User: The target is a bacterial aldo/keto reductase: MEYRINQRTKDKISMIGLGTGPLFEAGEEEAMQLLETAYQKGINYVDLATAGGKTFSYLGKAYSSVRDQMLYQIHFGADYKTGEYSWTTNLDTVKEQIDWQLKELKTNYIDYGFIHCLDEQSDWIAYQRNGVLDYLLKMKKQGVVHHIGLSSHTPKLAKEIIETGLVDQLMFSINPGYDMQYGEFANGSTSERMELYRLCEAKGIGISVMKPFSAGQLLNAKTSPFKKELSIYQCIQYALDKPGVLTVLPGIGNIKDLEEILHFFDVDPSFRDYSILGELSPEKTTGTCVYCNHCQPCPAGLNIGLINKYYDLAKIGDPMAKEHYLNLDKKASDCIACGHCDQRCPFHVKQSQRMKEIASYFNE

The starting design is a 79-residue minibinder: SRYRRLFRKIAEYLFENGLFKDFEEFKAFIEENAPGISLEEIERLYRIFLNSLDPDDNSPDSVAYRLYKSYIIQYYYYY

Folding the sequences together gives this model.
């Protein structure tokens, strides 16, 4: 298992976390075996925006003895009164549900308390007017909530709420389908979504990725908007390459699927390569660096993806981007203009020309 | 999607008629407007509808929006 650090909280987060949606349908014995295996394999981050209330008791049973090693993402606005999920901004319901969830989880604290699933401006107004935000902030002041998160599907609203300075973690749906405007939650243009990811990294906000497979639609040629299946490894790598992403939260319902997903770290790098998206959707992918490093190896040893990322972050005001760039072993000024990266880029980025632009920007 | 169309029809019904009186009224509406949906799924939808009621605000727009949001979010968590 590999880990990434939230720059605002300093929490060390597993690059694959646990999406708990499918646990609602699992039997208790299967759920306990799954949760034990996930812990032993090094998963330490768990999202509790789940389909049903049974999941809370399963996690309480599995992880209460190791609670200090686990990071829970818990949503202030998820209601399970009937046993099934519903969305609410009612303050009394939120208070009752948080008390119930803490009891079922056998814990007295929350690592990440989430502003839950806001997509309309009216949602944000109601969340504040009804006192739900004030309740969440009170829980943070009291030490019950350690950090504030935001769940949203809407880039414009997510950006507005992030600009308040309250948010340390964003949960967002990131997959090739949604980024290319295919699907129910494919809100915002491709460039607007990438701007959100860059903004998160520039502010030290971590991203936890939901729906990396578009509810499985990307994994089957019949359901894929690309008319070709992608592997789970291509989808995970795609999400992990986005600025600000710390963890991918696949929905996992059995041990077989967990073990298959965790092979991500052991498969040949060719199984993670999503460069085919340049052929499947050229109008959506041409001319924009997505930091994939498919252009490697660089003959001059440049980490071209990382150089592009630091440049793009510096241009939007990331105060640390110049320092990170200058600490690279090879910089854009070390480019030998061989054109190898231009020939290899599946998204037709003029990388050698960008290296000259980047060198000039940083006064090299 | 057919779900976005169904929820639009639910919002229209709530504007014209108010809240569904009971499960039988809800079931009849769903069977008319989404043929082929199973009884088990209709029962599930009704539980989500009841859970979307807010004692402080049950205007037709508010109920329809919370029902839509609750169902669509939950749908994508399963699929």
């Amino acid at each position: 298992m590999e880990y990434r650090i939230n720059q605002r909280t300093k929490d060390k987060i597993s690059m694959i976390g646990l999406g708990t949606g499918p646990l609602f349908e699992a039997g208790e014995e299967e759920a306990m075996q799954l949760l034990e295996t996930a812990y032993q394999k090094g998963i330490n981050y768990v999202d509790l925006a789940t389909a049903g209330g049974k999941t809370f008791s399963y996690l309480g049973k599995a992880y209460s003895s190791v609670r200090d090693q686990m990071l829970y993402q818990i949503h202030f606005g998820a209601d399970y009164k009937t046993g099934e999920y519903s969305w609410t901004t009612n303050l009394d319901t939120v208070k009752e549900q948080i008390d119930w969830q803490l009891k079922e989880l056998k814990t007295n604290y929350i690592d990440y308390g989430f502003i839950h699933c806001l997509d309309e401006q009216s949602d944000w107004i109601a969340y504040q007017r009804n006192g739900v935000l004030d309740y969440l902030l009170k829980m943070k002041k009291q030490g019950v909530v350690h950090h504030i998160g935001l769940s949203s599907h809407t880039p414009k609203l997510a950006k507005e709420i992030i600009e308040t300075g309250l948010v340390d973690q964003l949960m967002f749906s990131i997959n090739p389908g949604y980024d290319m405007q295919y699907g129910e939650f494919a809100n915002g243009s491709t460039s607007e979504r990438m701007e959100l990811y860059r903004l998160c990294e520039a502010k030290g906000i971590g991203i936890s990725v939901m729906k990396p497979f578009s509810a499985g639609q990307l994994l089957n040629a019949k359901t894929s908007p690309f008319k070709k299946e992608l592997s789970i490894y291509q989808c995970i790598q795609y999400a992990l390459d986005k600025p600000g992403v710390l963890t991918v939260l696949p929905g996992i319902g059995n041990i077989k699927d967990l073990e298959e997903i965790l092979h991500f770290f052991d498969v040949d790098p060719s199984f993670r390569d999503y460069s085919i998206l340049g052929e499947l959707s050229p109008e959506k992918t041409t001319g924009t660096c997505v930091y994939c490093n498919h252009c490697q190896p660089c003959p001059a040893g440049l980490n071209i993806g990382l150089i592009n990322k630091y440049y793009d972050l510096a241009k939007i005001g990331d105060p640390m981007a110049k320092e990170h760039y200058l600490n690279l072993d090879k910089k854009a000024s070390d480019c030998i203009a061989c054109g190898h990266c231009d020939q290899r880029c599946p998204f037709h980025v003029k990388q050698s020309q960008r290296m000259k632009e980047i060198a000039s920007y940083f006064n090299e | 999607s057919r779900y976005r169309r169904l929820f639009r029809k639910i919002a229209e019904y709530l504007f014209e008629n108010g809240l569904f009186k009971d499960f039988e009224e809800f079931k009849a509406f769903i069977e008319e407007n989404a043929p082929g949906i199973s009884l088990e799924e209709i029962e599930r939808l009704y539980r989500i509808f009841l859970n979307s009621l807010d004692p402080d605000d049950n205007s037709p727009d508010s109920v329809a929006y919370r029902l839509y949001k609750s169902y669509i979010i939950q749908y994508y968590y399963y699929y």

How does it sit on the target?

Reply: All structures and binding outcomes here are computed predictions, not measurements. Binder helix 4 supplies most of the interface. Its Y65, R66, K69 and I73 gather around target W87, with K69 also forming salt bridges to target D119 and D123. Binder helix 3 meets target T82, E84 and S86, while the tyrosine-rich tail reaches target F24 and A215.

User: What happens with P55G and Y76G?

Reply: The calculation favors this variant, making it the parent, the design that further substitutions build on. In helix 4, Y76 rests against target E184, F185 and K211, whereas glycine only grazes target K211 and A215. Loop residue 55 gains a faint contact with target N90. These contacts do not explain the improvement.

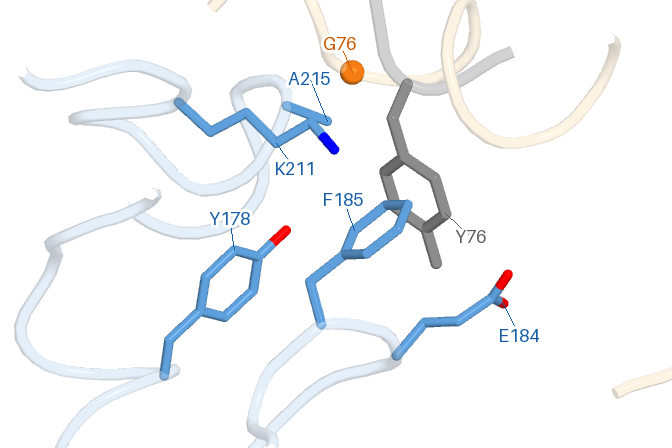
Y76G near target E184, F185, K211 and A215, with the old side chain gray, the new one orange and target residues blue. The close-ups each come from a single predicted structure, whose polar contacts are dashed; some don't hold up in repeat predictions, and the text doesn't count them.

User: And E40K, D56N, I72K and Q74L?

Reply: They are favored and carried forward. In helix 3, K40 gains a salt bridge to target E25, while loop residue N56 brushes the region around target N90. K72 keeps contact with target F185 and adds a backbone hydrogen bond to target K211. L74 gives up a hydrogen bond to the backbone of target Y85 but lies against target T50 and Y85. Charge pairing and nonpolar contact may both help, though no substitution is isolated.

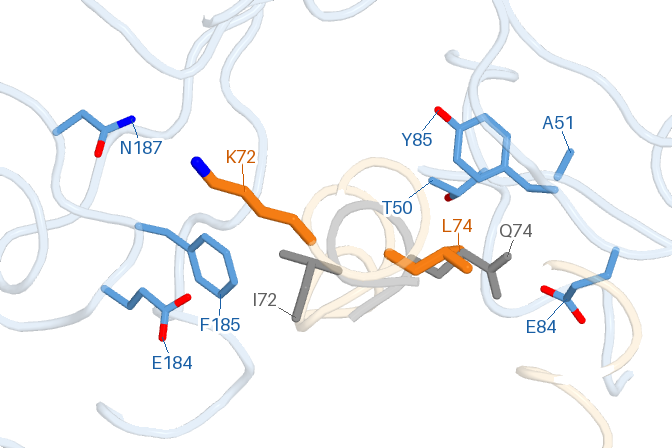
Q74L and I72K beside target T50, Y85 and F185.

User: What about R66K, K69A and K72M?

Reply: This variant is strongly disfavored, so the parent stays. It cannot be placed reliably on the target, leaving only the old contacts as clues. Binder R66 and K69 flank target W87, and K72 touches target F185. Alanine cannot reproduce the salt bridges from K69 to target D119 and D123, a plausible cause.

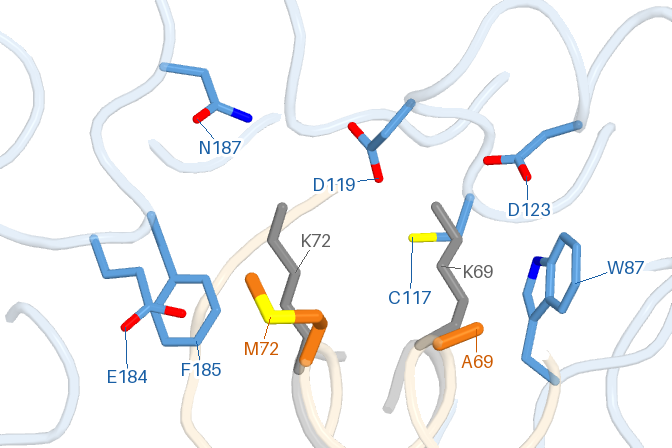
K69A and K72M laid onto the parent's pose, near target W87, D119, D123 and F185.

User: How do I48P, D54V and K69E fare?

Reply: The calculation heavily disfavors them and yields no dependable pose. Proline may distort helix 3 where I48 meets target E84. Valine cannot make the bonds from D54 to target K81 and T93, and E69 would face the like charges of target D119 and D123. Any of these could contribute.

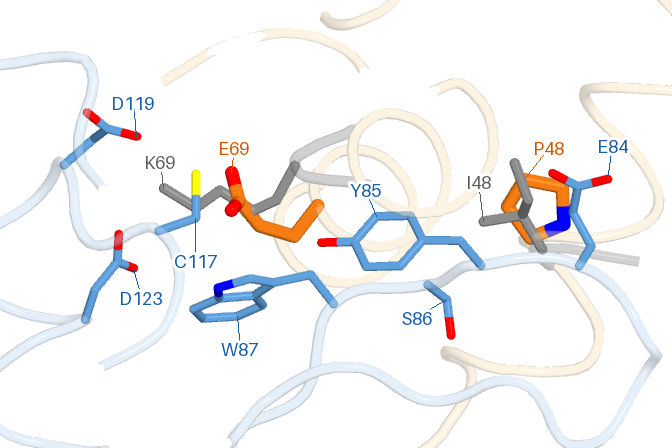
K69E and I48P laid onto the parent's pose, near target E84, D119 and D123.

User: What do L50A and Y65D do?

Reply: They are disfavored by a wide margin. Position 50 only skims target T82 either way. Y65, however, lies against target W87, E120 and D123, hydrogen-bonding to the last. Aspartate instead puts negative charge beside both acids, and binder K69 loses its bonds to target C117 and D119 while gaining a salt bridge to target E120. Repulsion and lost aromatic contact are the likely costs.

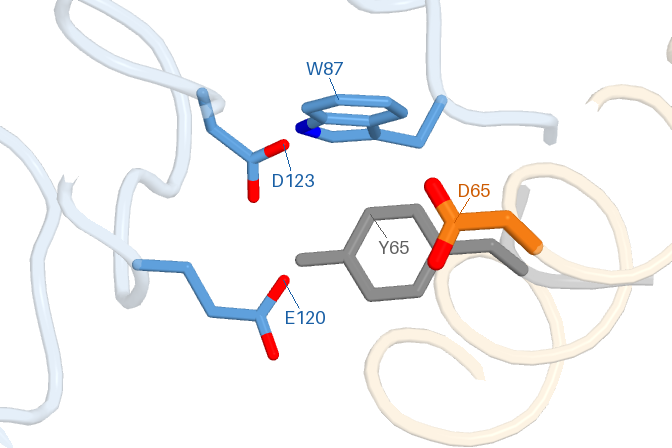
Y65D beside target W87, E120 and D123.

User: And Y65Q, I73D and Y75F?

Reply: This helix 4 variant is also strongly disfavored. Q65 retains just a fleeting contact with target D123. D73 hydrogen-bonds to target Y85, H116 and H153, and F75 adds contact with target A215, but positions 65 and 73 both lose target W87. The new bonds may not repay that loss or the cost of burying a charge.

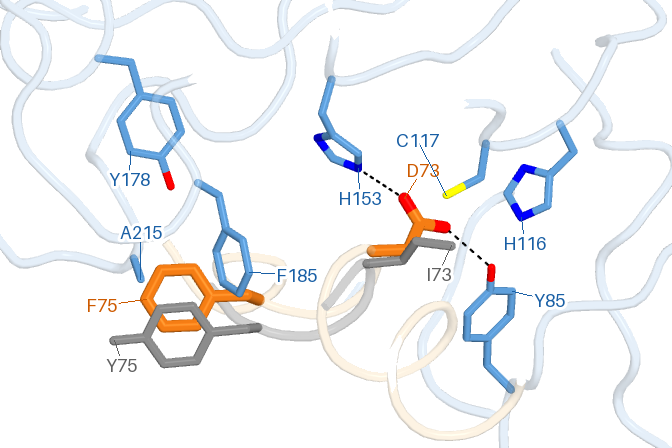
I73D and Y75F among target Y85, H116, H153, F185 and A215.

User: What comes of L14I, I48V and K72M?

Reply: The variant is favored and becomes the parent. Position 14 in helix 1 has no lasting target contact before or after, and V48 still meets target E84. The pose shifts, and M72 lets go of target F185 and K211, so the contacts leave the gain unexplained. The result does suggest that K72M was not the main problem when combined with R66K and K69A.

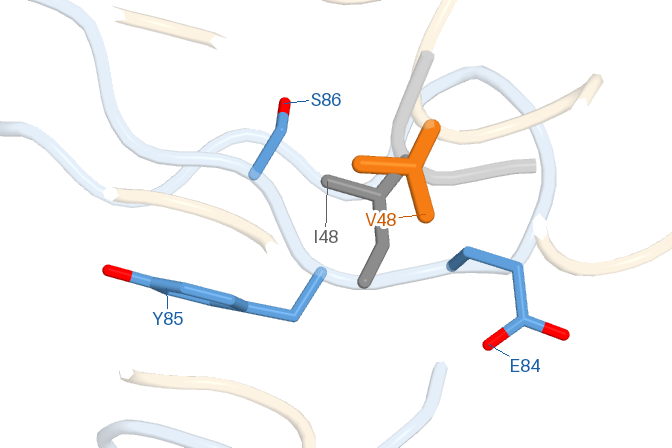
I48V beside target E84, Y85 and S86.

User: How about K69R, G76Y and L78 in place of tyrosine, that is, Y78L?

Reply: The calculation favors the set, and all three are kept. R69 preserves the salt bridges to target D119 and D123 and the hydrogen bond to the backbone of target C117; its broad, positively charged tip may suit this acidic patch. The restored Y76 leans on target F185, as M72 now does. In the tail, position 78 trades target D119 and H153 for target A49 and Y85, fitting neighbors for leucine. No single substitution can take the credit.

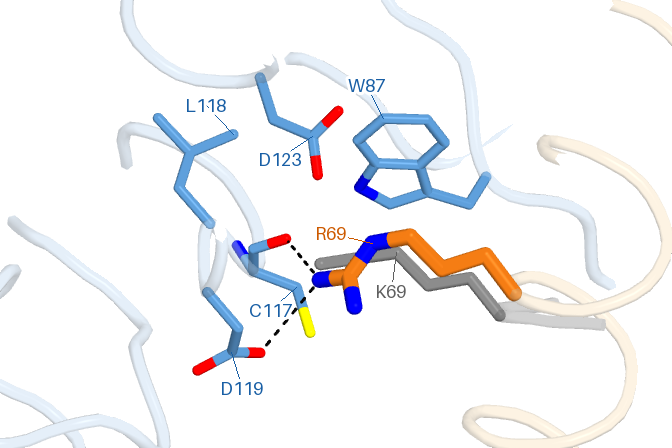
K69R near target W87, C117, D119 and D123.

User: What about R44L, N51Y, Y76H and Y79P?

Reply: They are sharply disfavored, with no trustworthy placement. Leucine cannot keep the salt bridge from R44 to target E84, and tyrosine may be too bulky where N51 hydrogen-bonds to target T82, E84 and S86. The other substitutions could disturb the contacts of Y76 with target F185 and of Y79 with target F24 and A51.

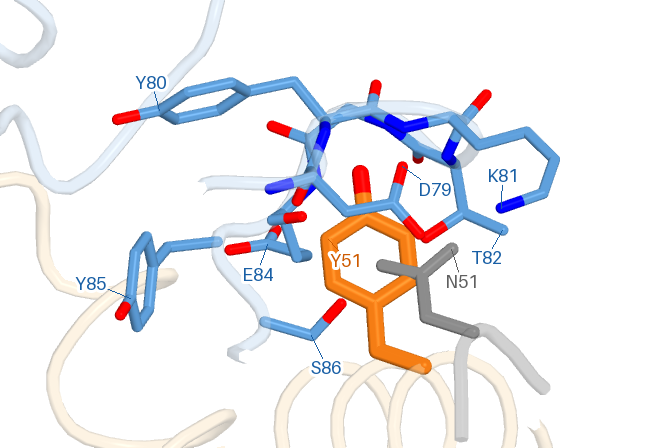
N51Y laid onto the parent's pose, near target T82, E84 and S86.

User: And L50M, N51H and L78F?

Reply: Again the calculation strongly disfavors the variant. H51 exchanges asparagine's hydrogen-bond network for a bond to target D79. M50 loses a marginal contact with target T82, and binder R47 no longer nestles against target T82 and E84. F78 spreads onto target G21, T50 and A51, but the disturbance along helix 3 may outweigh that.

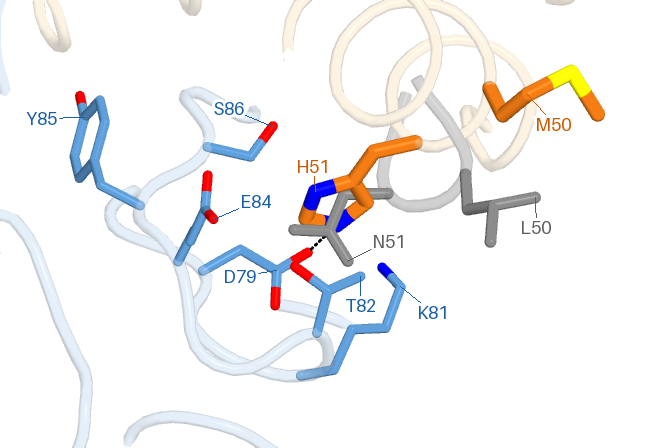
N51H and L50M near target D79, T82, E84 and S86.

User: How does R47Q with Y76F turn out?

Reply: The pair is heavily disfavored. F76 keeps tyrosine's contacts with target F185 and K211. Q47 still touches target T82 and E84 but loses the salt bridge to the latter, and binder D54 loses its hydrogen bond to target T93. The missing positive charge is the likelier cause, though it is not tested alone.

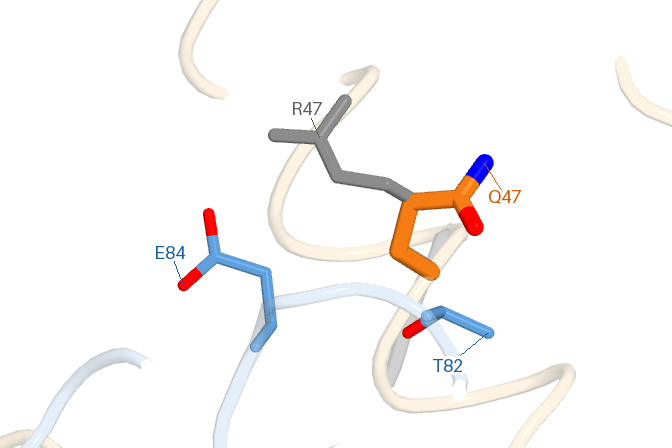
R47Q beside target T82 and E84.

User: What about R69W and I73F?

Reply: They are strongly disfavored, and the pose is uncertain. Tryptophan lacks the charge that pairs R69 with target D119 and D123, while phenylalanine may crowd the space I73 fills among target Y85, W87 and C117.

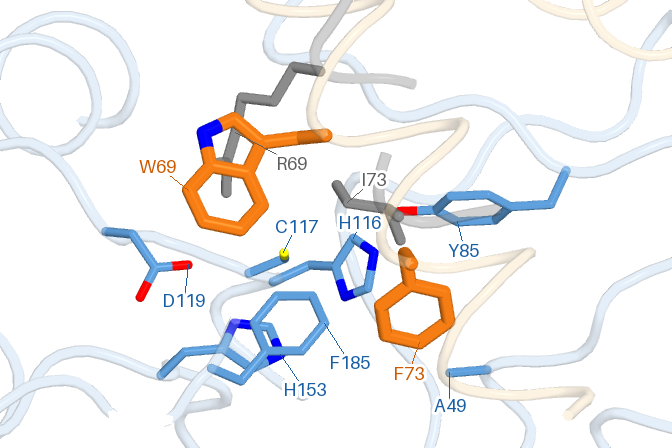
I73F and R69W laid onto the parent's pose, near target Y85, C117 and D119.

User: And N56Q, Y77K and L78N?

Reply: The calculation disfavors these, though less severely. Q56 loses the hydrogen bonds to target N90 and N130. Y77 rests on target H153 and F185, whereas lysine merely brushes target K211. N78 leaves target A49 and Y85 for target M210, and binder Y79 loses target F24. Polar side chains may serve this end of the binder less well.

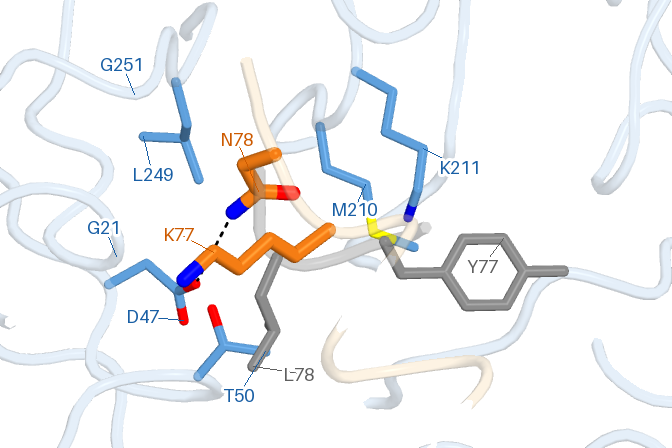
L78N and Y77K near target M210 and K211, with the parent laid onto the new pose.

User: Which design is best overall, and what does this target want?

Reply: The calculation favors this design by far over the start: SRYRRLFRKIAEYIFENGLFKDFEEFKAFIEENAPGISLKEIERLYRVFLNSLDGNDNSPDSVAYRLYRSYMILYYYLY

It carries L14I, E40K, I48V, P55G, D56N, K69R, I72M, Q74L and Y78L, and its interface is confidently predicted.

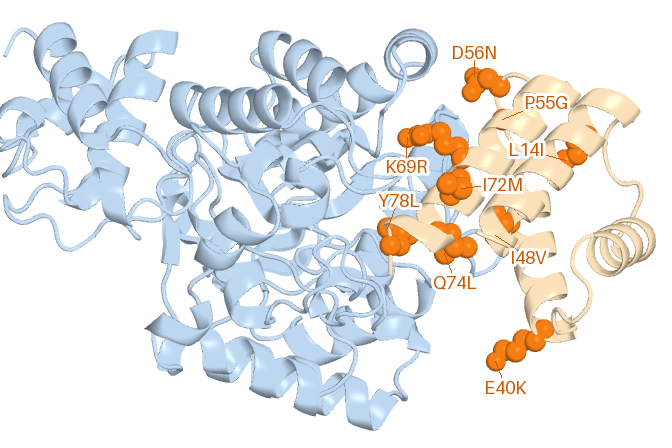
The final complex, with the target pale blue, the binder pale orange and side chains that differ from the start as orange spheres.

In binder helix 4, the predictions favor a positive residue at 69 facing target D119 and D123, with tyrosine at 65 and isoleucine at 73 against target W87. They favor nonpolar or aromatic side chains at 74 and 76 through 79, covering target F24, A49, Y85 and F185. In helix 3, they favor arginines at 44 and 47 beside target E84, and a compact, hydrogen-bonding asparagine at 51. Because the substitutions come in groups, each preference is an inference. The predictions argue against acids at binder positions 65, 69 and 73, loss of positive charge at 47 or 69, and bulky rings at 51, 69 or 73.